# Editing an antibody Fv against 6-pyruvoyl tetrahydropterin synthase

The starting design was an antibody Fv set against a charged, largely helical face of 6-pyruvoyl tetrahydropterin synthase from Candidatus Altarchaeales. None of these binders was made or tested, so every structure and outcome is a prediction.

Target: MHYVEILSDFSTSHFLESEYIHGHNFKINAKFYGNLDKGGMLIDFYKAKDALDKICAQFDHKVMLPLSAENGKDNATTATNKISVQEKNYEISNDDIVFIPIRATTAEYVAEHITNQLKEKFKTQNLKISVELEENYDSSATFFE

Starting design: VH: QVQLQESGPGLVKPSETLSLTCTVSGFSISSGLWHWVRQAPGKGLEWLGVIFSNGRTKYNTPFTSRLTISVDTSKNQFSLKLSSVTAADTAVYYCARENHDPFDHWGQGTLVTVSS VL: EIVLTQSPDFQSVTPKEKVTITCRASQSVSKYLHWYQQKPDQSPKLLIKHASTLLSGIPSRFSGSGSGTDFTLTINSLEAEDAATYYCQQTFEPEVTFGQGTKLEIK

Co-folded model of the target and the binder:
Amino acid sequence: MHYVEILSDFSTSHFLESEYIHGHNFKINAKFYGNLDKGGMLIDFYKAKDALDKICAQFDHKVMLPLSAENGKDNATTATNKISVQEKNYEISNDDIVFIPIRATTAEYVAEHITNQLKEKFKTQNLKISVELEENYDSSATFFE
Amino acid sequence: QVQLQESGPGLVKPSETLSLTCTVSGFSISSGLWHWVRQAPGKGLEWLGVIFSNGRTKYNTPFTSRLTISVDTSKNQFSLKLSSVTAADTAVYYCARENHDPFDHWGQGTLVTVSS
Amino acid sequence: EIVLTQSPDFQSVTPKEKVTITCRASQSVSKYLHWYQQKPDQSPKLLIKHASTLLSGIPSRFSGSGSGTDFTLTINSLEAEDAATYYCQQTFEPEVTFGQGTKLEIK
């Protein structure tokens, strides 16, 4: 079994359970595992890189929030979302937020979420996908499927 | 609120370089994906290319030899250069932001006419 | 290149009627198909993303459906202001493409 490795990065902010808002420069490593086709190719590098870069762009320069933090349907009447974390109140422009369908914005849950997005994009191909998300120079979280 | 506005010369001579700038306000160009699309008079939309916040570009295949998209983060702007233009390049040119896949904000468009 | 073919190219319609526009992709684009409205002398306006997700501020008479290669935009009770050209767009492949457009006019 062979794999292809694609790298990207993004900078994002989030709130964790006991912490103030803070940011990370994330490095992301996506590995696609499978069998080679008749031309010796497992996956098109250009398409894989494009998919990963687009996912990273969703988070880049954003505040990550779980969907449970969304104040219902904000539409044309409001341009911001109000967030209460650790008894602090924040008002953040909707364009600066990315809501994620996960319980918390830990590196582990974010890595799993990104893996699921890649699986959906490439679901017609017989691939296994793992995502490593390095949040600092000395620590990372990995999701294996 | 996010706004995009195209600017540049409306008339360009054949064989010269078409040059346009998109000024972004209300959002940092260091985030998101930044596209150019054109529309010839009475015709449909034609995607030209994109620049990512990391500087990577992708161009529609017919334009790869003539098209350059660049970003100036200090001015919150991105730019289009299309070399060796002909009358076939006469169109309304739009800049657009991709956020979460489709293009959610568009500039108003600027007509560029290629004529002697 | 993924070719998107819309049908019909042009339709003259009566207010309050249901309008259906189709978009067929030359190969699967999964759910990465989006719909835009463009009125004369205006920029395109995003209506529906990912086949069926209606954008905030867009009237509920608009809906989208489909996956893979066959997609439909529906206007359930046409209003006079809906006279426009409609485009589908795929973002599944790195090279973005648009359909040729469907022009709706009011009778």

Binder residues are marked HC (heavy chain) or LC (light chain), and unmarked residues are the target's. Numbering is sequential along each chain.

HC R56 and HC K58 formed salt bridges with the acidic patch of D50 and D53, while HC E98 paired with K54 and HC R97 with D95. HC S31 and HC S53 hydrogen-bonded to loop residue D60, and LC Y32 and LC F92 lay against K121. Each trial was compared with the best design so far, called the reference.

## Trial 1: LC F92Y

If I had to sum up the prediction for LC F92Y, it'd be "far worse". The CDR-L3 phenylalanine had rested against K121 and hydrogen-bonded to it through its own backbone. Tyrosine adds only a hydroxyl, but the variant could not be placed reliably, so no contacts explained the drop.

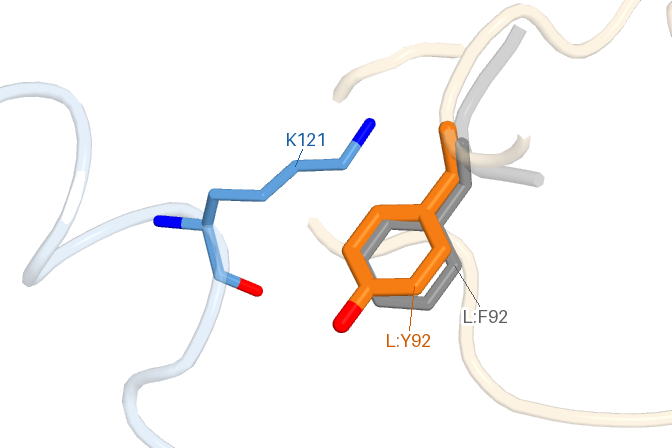
LC F92Y laid onto the earlier pose near K121, with the old side chain gray, the new one orange and target residues blue. The close-ups each come from a single predicted structure, whose polar contacts are dashed; the text counts only contacts that most of the models share.

## Trial 2: HC N54H

HC N54H was evaluated for binding, and the computed call was neutral. The CDR-H2 asparagine had only grazed D53, whereas histidine hydrogen-bonded to the side chain and backbone of D9. Meanwhile HC F27 left K62, and the bonds from HC S30 to H61 and HC S53 to D60 disappeared. Gains and losses may have cancelled, and the reference stood.

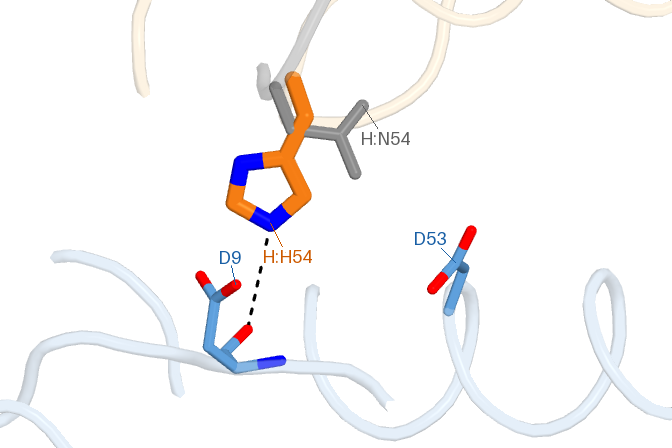
HC N54H with target D9 and D53.

## Trial 3: HC S53N

For HC S53N, predicted affinity rose. This CDR-H2 position kept its hydrogen bond to D60 and now also packed against A57 and D60. The slightly longer polar side chain probably fitted more snugly, outweighing a lost backbone bond from HC S30 to H61. The edit was carried forward.

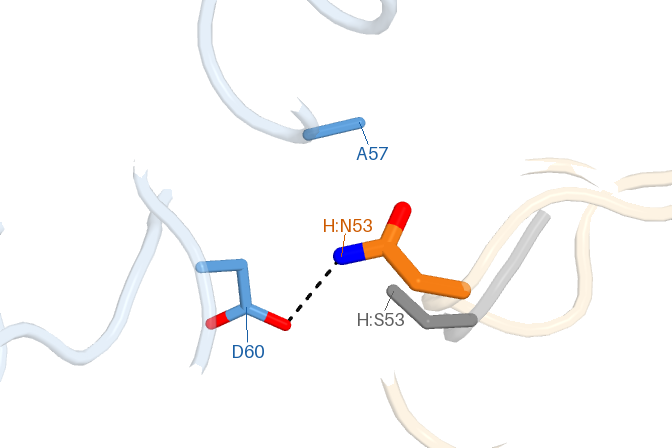
HC S53N with target A57 and D60.

## Trial 4: LC Y32H/F92Y

With LC Y32H/F92Y introduced, the modelled verdict was impaired binding. In CDR-L1, histidine traded the tyrosine's packing against K121 for a hydrogen bond to E120. LC Y92 kept the phenylalanine's contacts and added a bond to the K121 backbone. The extra hydrogen bonds did not make a better design, though neither edit could be blamed alone. Both were dropped.

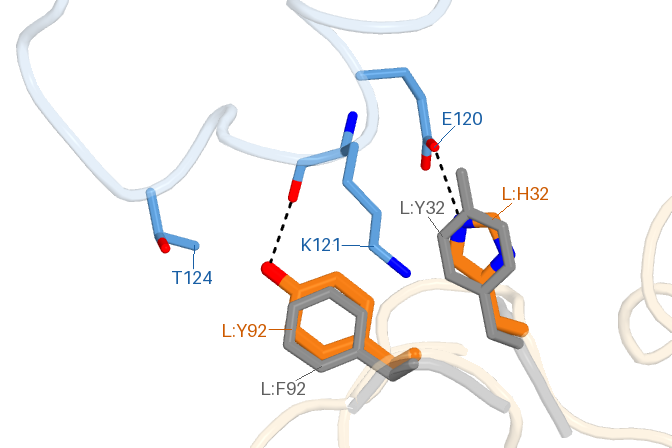
LC Y32H/F92Y with target E120, K121 and T124.

## Trial 5: HC S31V

HC S31V went down as stabilizing for predicted binding. In CDR-H1, valine gave up the serine's bond to the D60 backbone but stayed against H61. Elsewhere, HC N99 gained a bond to the D95 backbone and HC H100 met K62. A small nonpolar group may suit the H61 ring, or the benefit may have come through CDR-H3. The edit joined the reference.

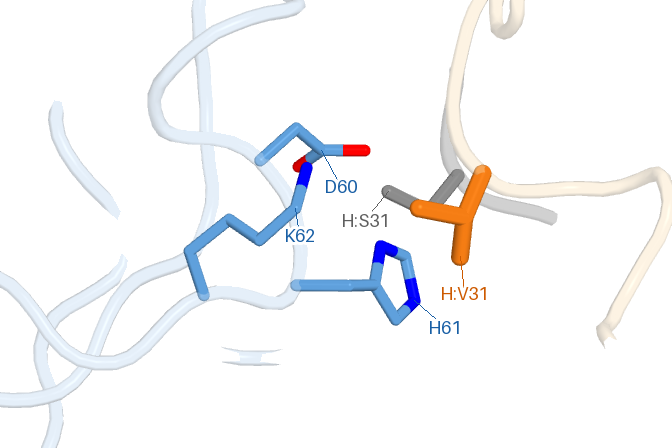
HC S31V with target D60, H61 and K62.

## Trial 6: HC L33K/E98D

In short, HC L33K/E98D was predicted to be much worse. HC L33 had brushed K54 and A57, and HC E98 in CDR-H3 had formed a salt bridge with K54. No trustworthy pose emerged, and the pair was discarded. The new lysine could repel K54, and the shorter aspartate might struggle to reach it, but the two effects were not separated.

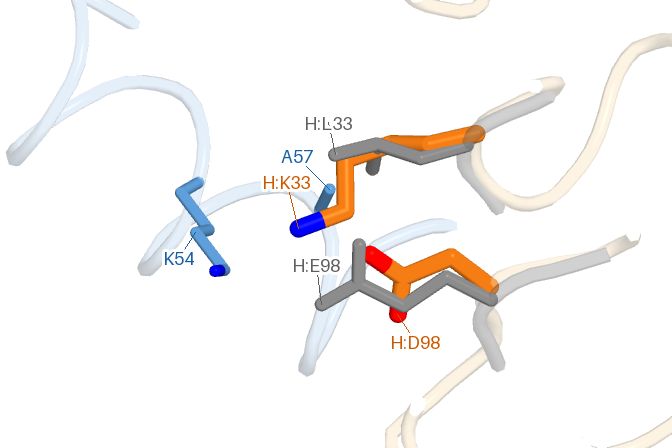
HC L33K/E98D laid onto the earlier pose near target K54 and A57.

## Trial 7: HC N53M

When HC N53M was evaluated, the computed call was strongly unfavorable. Asparagine had touched A57 and bonded to D60, while the methionine variant found no convincing placement. My guess is that the long nonpolar side chain was too much for the space beside D60. Asparagine stayed.

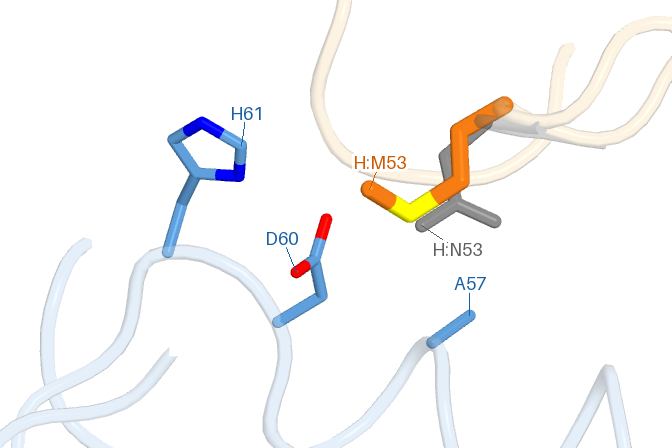
HC N53M laid onto the earlier pose near target A57, D60 and H61.

## Trial 8: LC T91Q

For LC T91Q, expected affinity fell sharply. The CDR-L3 threonine had bonded to K54 and K121 through its backbone. Glutamine has the same backbone groups, so its longer, unbranched side chain may have disturbed the loop, although there was no dependable pose to check. The edit was left behind.

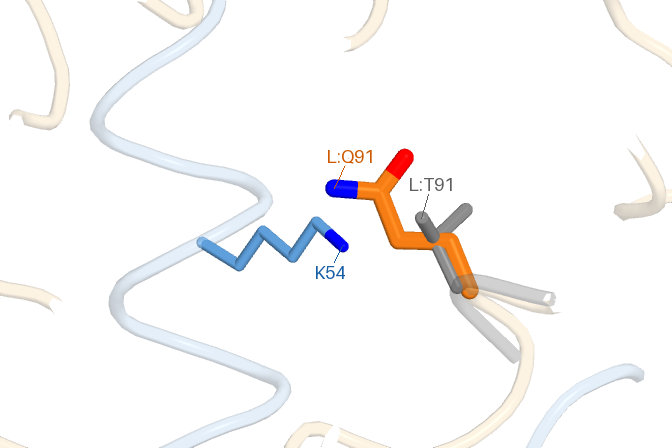
LC T91Q laid onto the earlier pose near target K54.

## Trial 9: LC Y32S

With LC Y32S in place, the predicted verdict was essentially no change. Tyrosine had bonded to E120 and leaned on both E120 and K121, whereas serine made no lasting contact. Those interactions apparently contributed little net benefit. The reference kept its tyrosine.

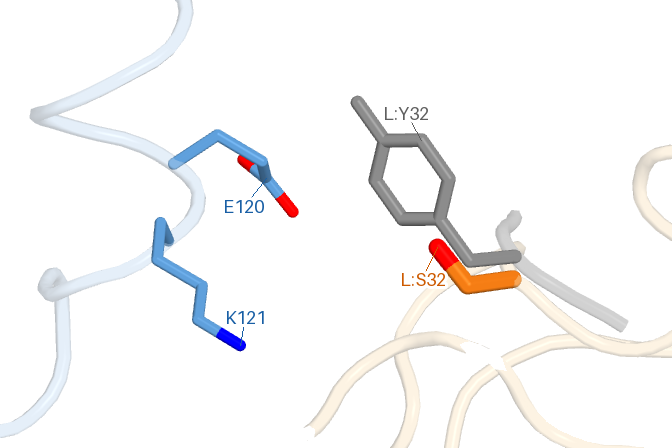
LC Y32S with target E120 and K121.

## Trial 10: HC L33W

HC L33W came out as severely destabilizing for modelled binding. The CDR-H1 leucine had made only glancing contact with K54 and A57, yet the tryptophan variant could not be positioned with confidence and was set aside. Light contact need not mean spare room: like lysine, tryptophan may have crowded the surroundings of K54.

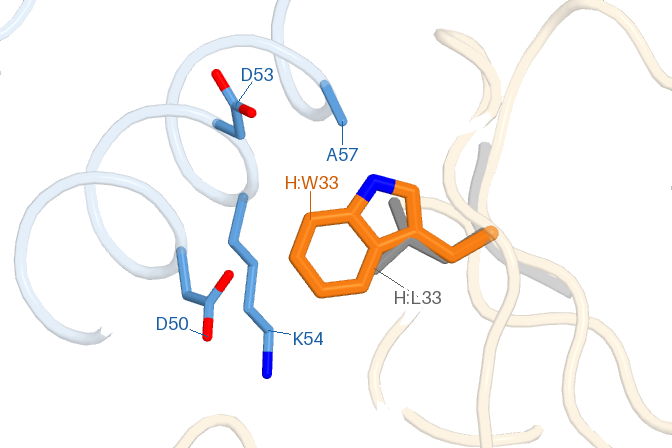
HC L33W laid onto the earlier pose near target D50, D53, K54 and A57.

## Trial 11: HC F27W/R56Q

I'd sum up the prediction for HC F27W/R56Q as far worse. HC F27 in CDR-H1 had lain against D95, while HC R56 in CDR-H2 touched K49 and bridged to D50 and D53. The variant's pose was unresolved. Removing a positive charge from that acidic patch was a plausible cause, but so was the bulkier ring. Neither edit was kept.

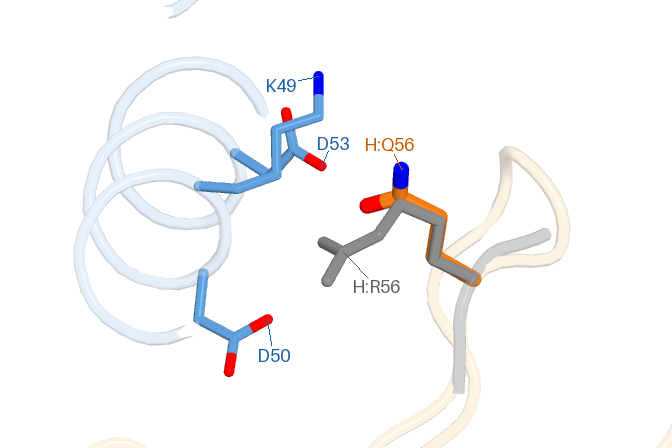
HC R56Q laid onto the earlier pose near target K49, D50 and D53.

## Trial 12: HC E98Y

The computed call on HC E98Y was heavily unfavorable. Glutamate had paired with K54, and the tyrosine variant gave no credible complex, so glutamate remained. Together with the earlier aspartate variant, this suggested that both charge and reach matter here, though that variant carried a second edit.

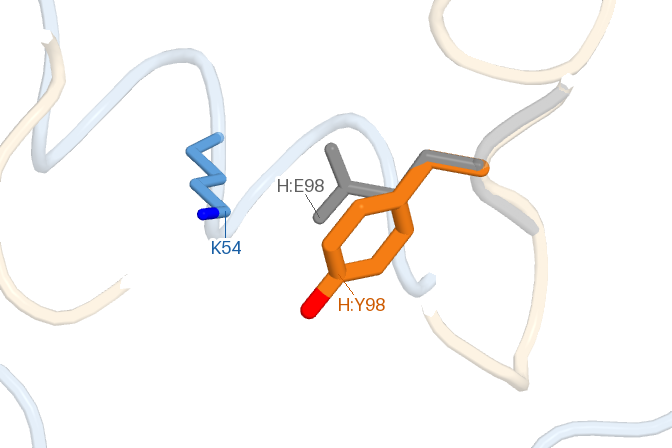
HC E98Y laid onto the earlier pose near target K54.

## Trial 13: HC K58T/LC P94V

For HC K58T/LC P94V, predicted affinity rose above the reference. Threonine in CDR-H2 replaced the salt bridge to D50 with a hydrogen bond. Valine in CDR-L3 kept the proline's contact with D50 and also reached K54, while HC F52 gained packing against D50. Closer packing along this helix may have more than repaid the lost charge pair. Both edits were carried forward and shared the credit.

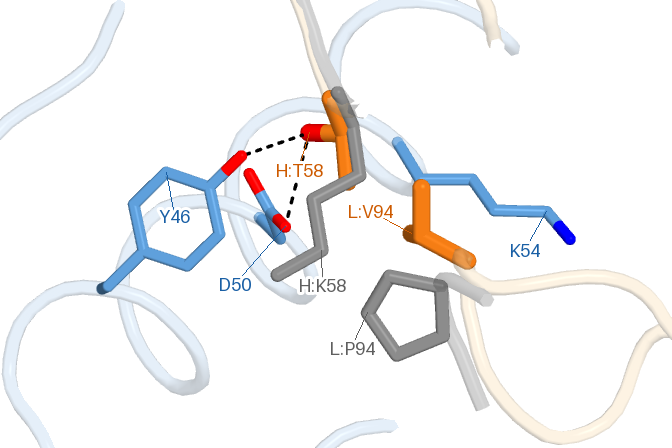
HC K58T/LC P94V with target Y46, D50 and K54.

## Trial 14: HC N53G/H100N

Introducing HC N53G/H100N left modelled binding about level. Glycine gave up the contacts with A57 and D60. In CDR-H3, asparagine exchanged the histidine's bond to the I97 backbone for packing and a backbone bond at Q58. HC R56 gained packing against D50, HC F52 lost it, and HC N54 lost a bond to D53. These changes may have offset one another, and the reference stood.

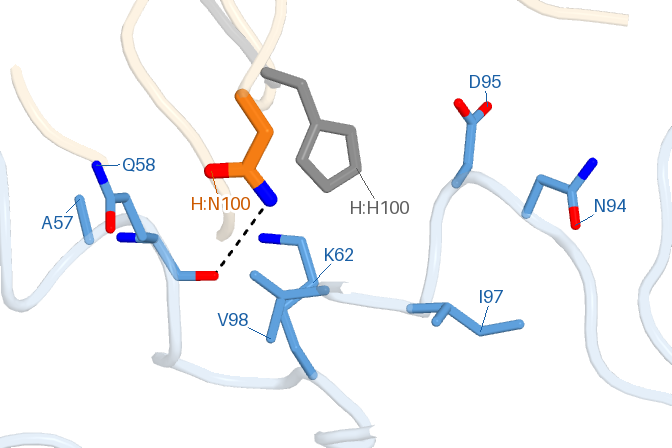
HC H100N with nearby target residues including Q58, K62 and I97.

## The final design and what the target wants

The best design carried HC S31V/S53N/K58T and LC P94V. It was predicted to bind far better than the start, with a confidently modelled interface.

Final design: VH: QVQLQESGPGLVKPSETLSLTCTVSGFSISVGLWHWVRQAPGKGLEWLGVIFNNGRTTYNTPFTSRLTISVDTSKNQFSLKLSSVTAADTAVYYCARENHDPFDHWGQGTLVTVSS VL: EIVLTQSPDFQSVTPKEKVTITCRASQSVSKYLHWYQQKPDQSPKLLIKHASTLLSGIPSRFSGSGSGTDFTLTINSLEAEDAATYYCQQTFEVEVTFGQGTKLEIK

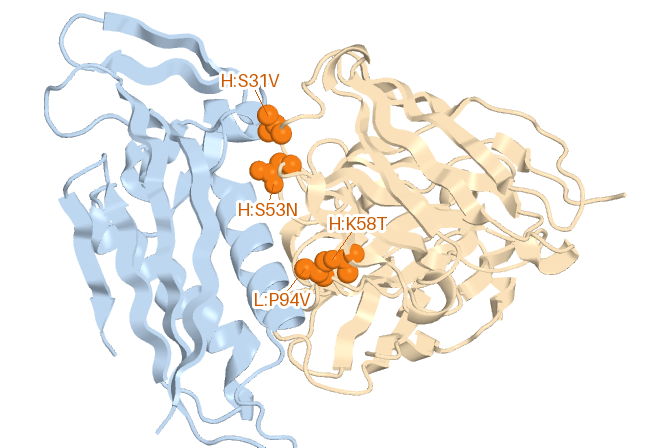
The final complex, with the target pale blue, the binder pale orange and side chains that differ from the start as orange spheres.

The predictions favored matching the charges along the helix from D50 to K54. Arginine at HC 56 faced D50 and D53, while the acids HC E98 and HC D101 and the LC T91 backbone held K54. Around them, the favored design had nonpolar packing from HC F52 and LC V94 and a short polar threonine at HC 58.

Farther out, the models preferred asparagine at HC 53 beside D60 and valine at HC 31 against H61. HC F27 and HC R97 stayed on D95, and LC F92 on K121, whereas the ring at LC 32 appeared dispensable.

The predictions argued against long or bulky replacements at HC 33, HC 53, HC 98 and LC 91, and against tyrosine at LC 92. Less certainly, they discouraged removing the charge at HC 56. Overall, they favored compact side chains that added packing while leaving the partners of K54 in place.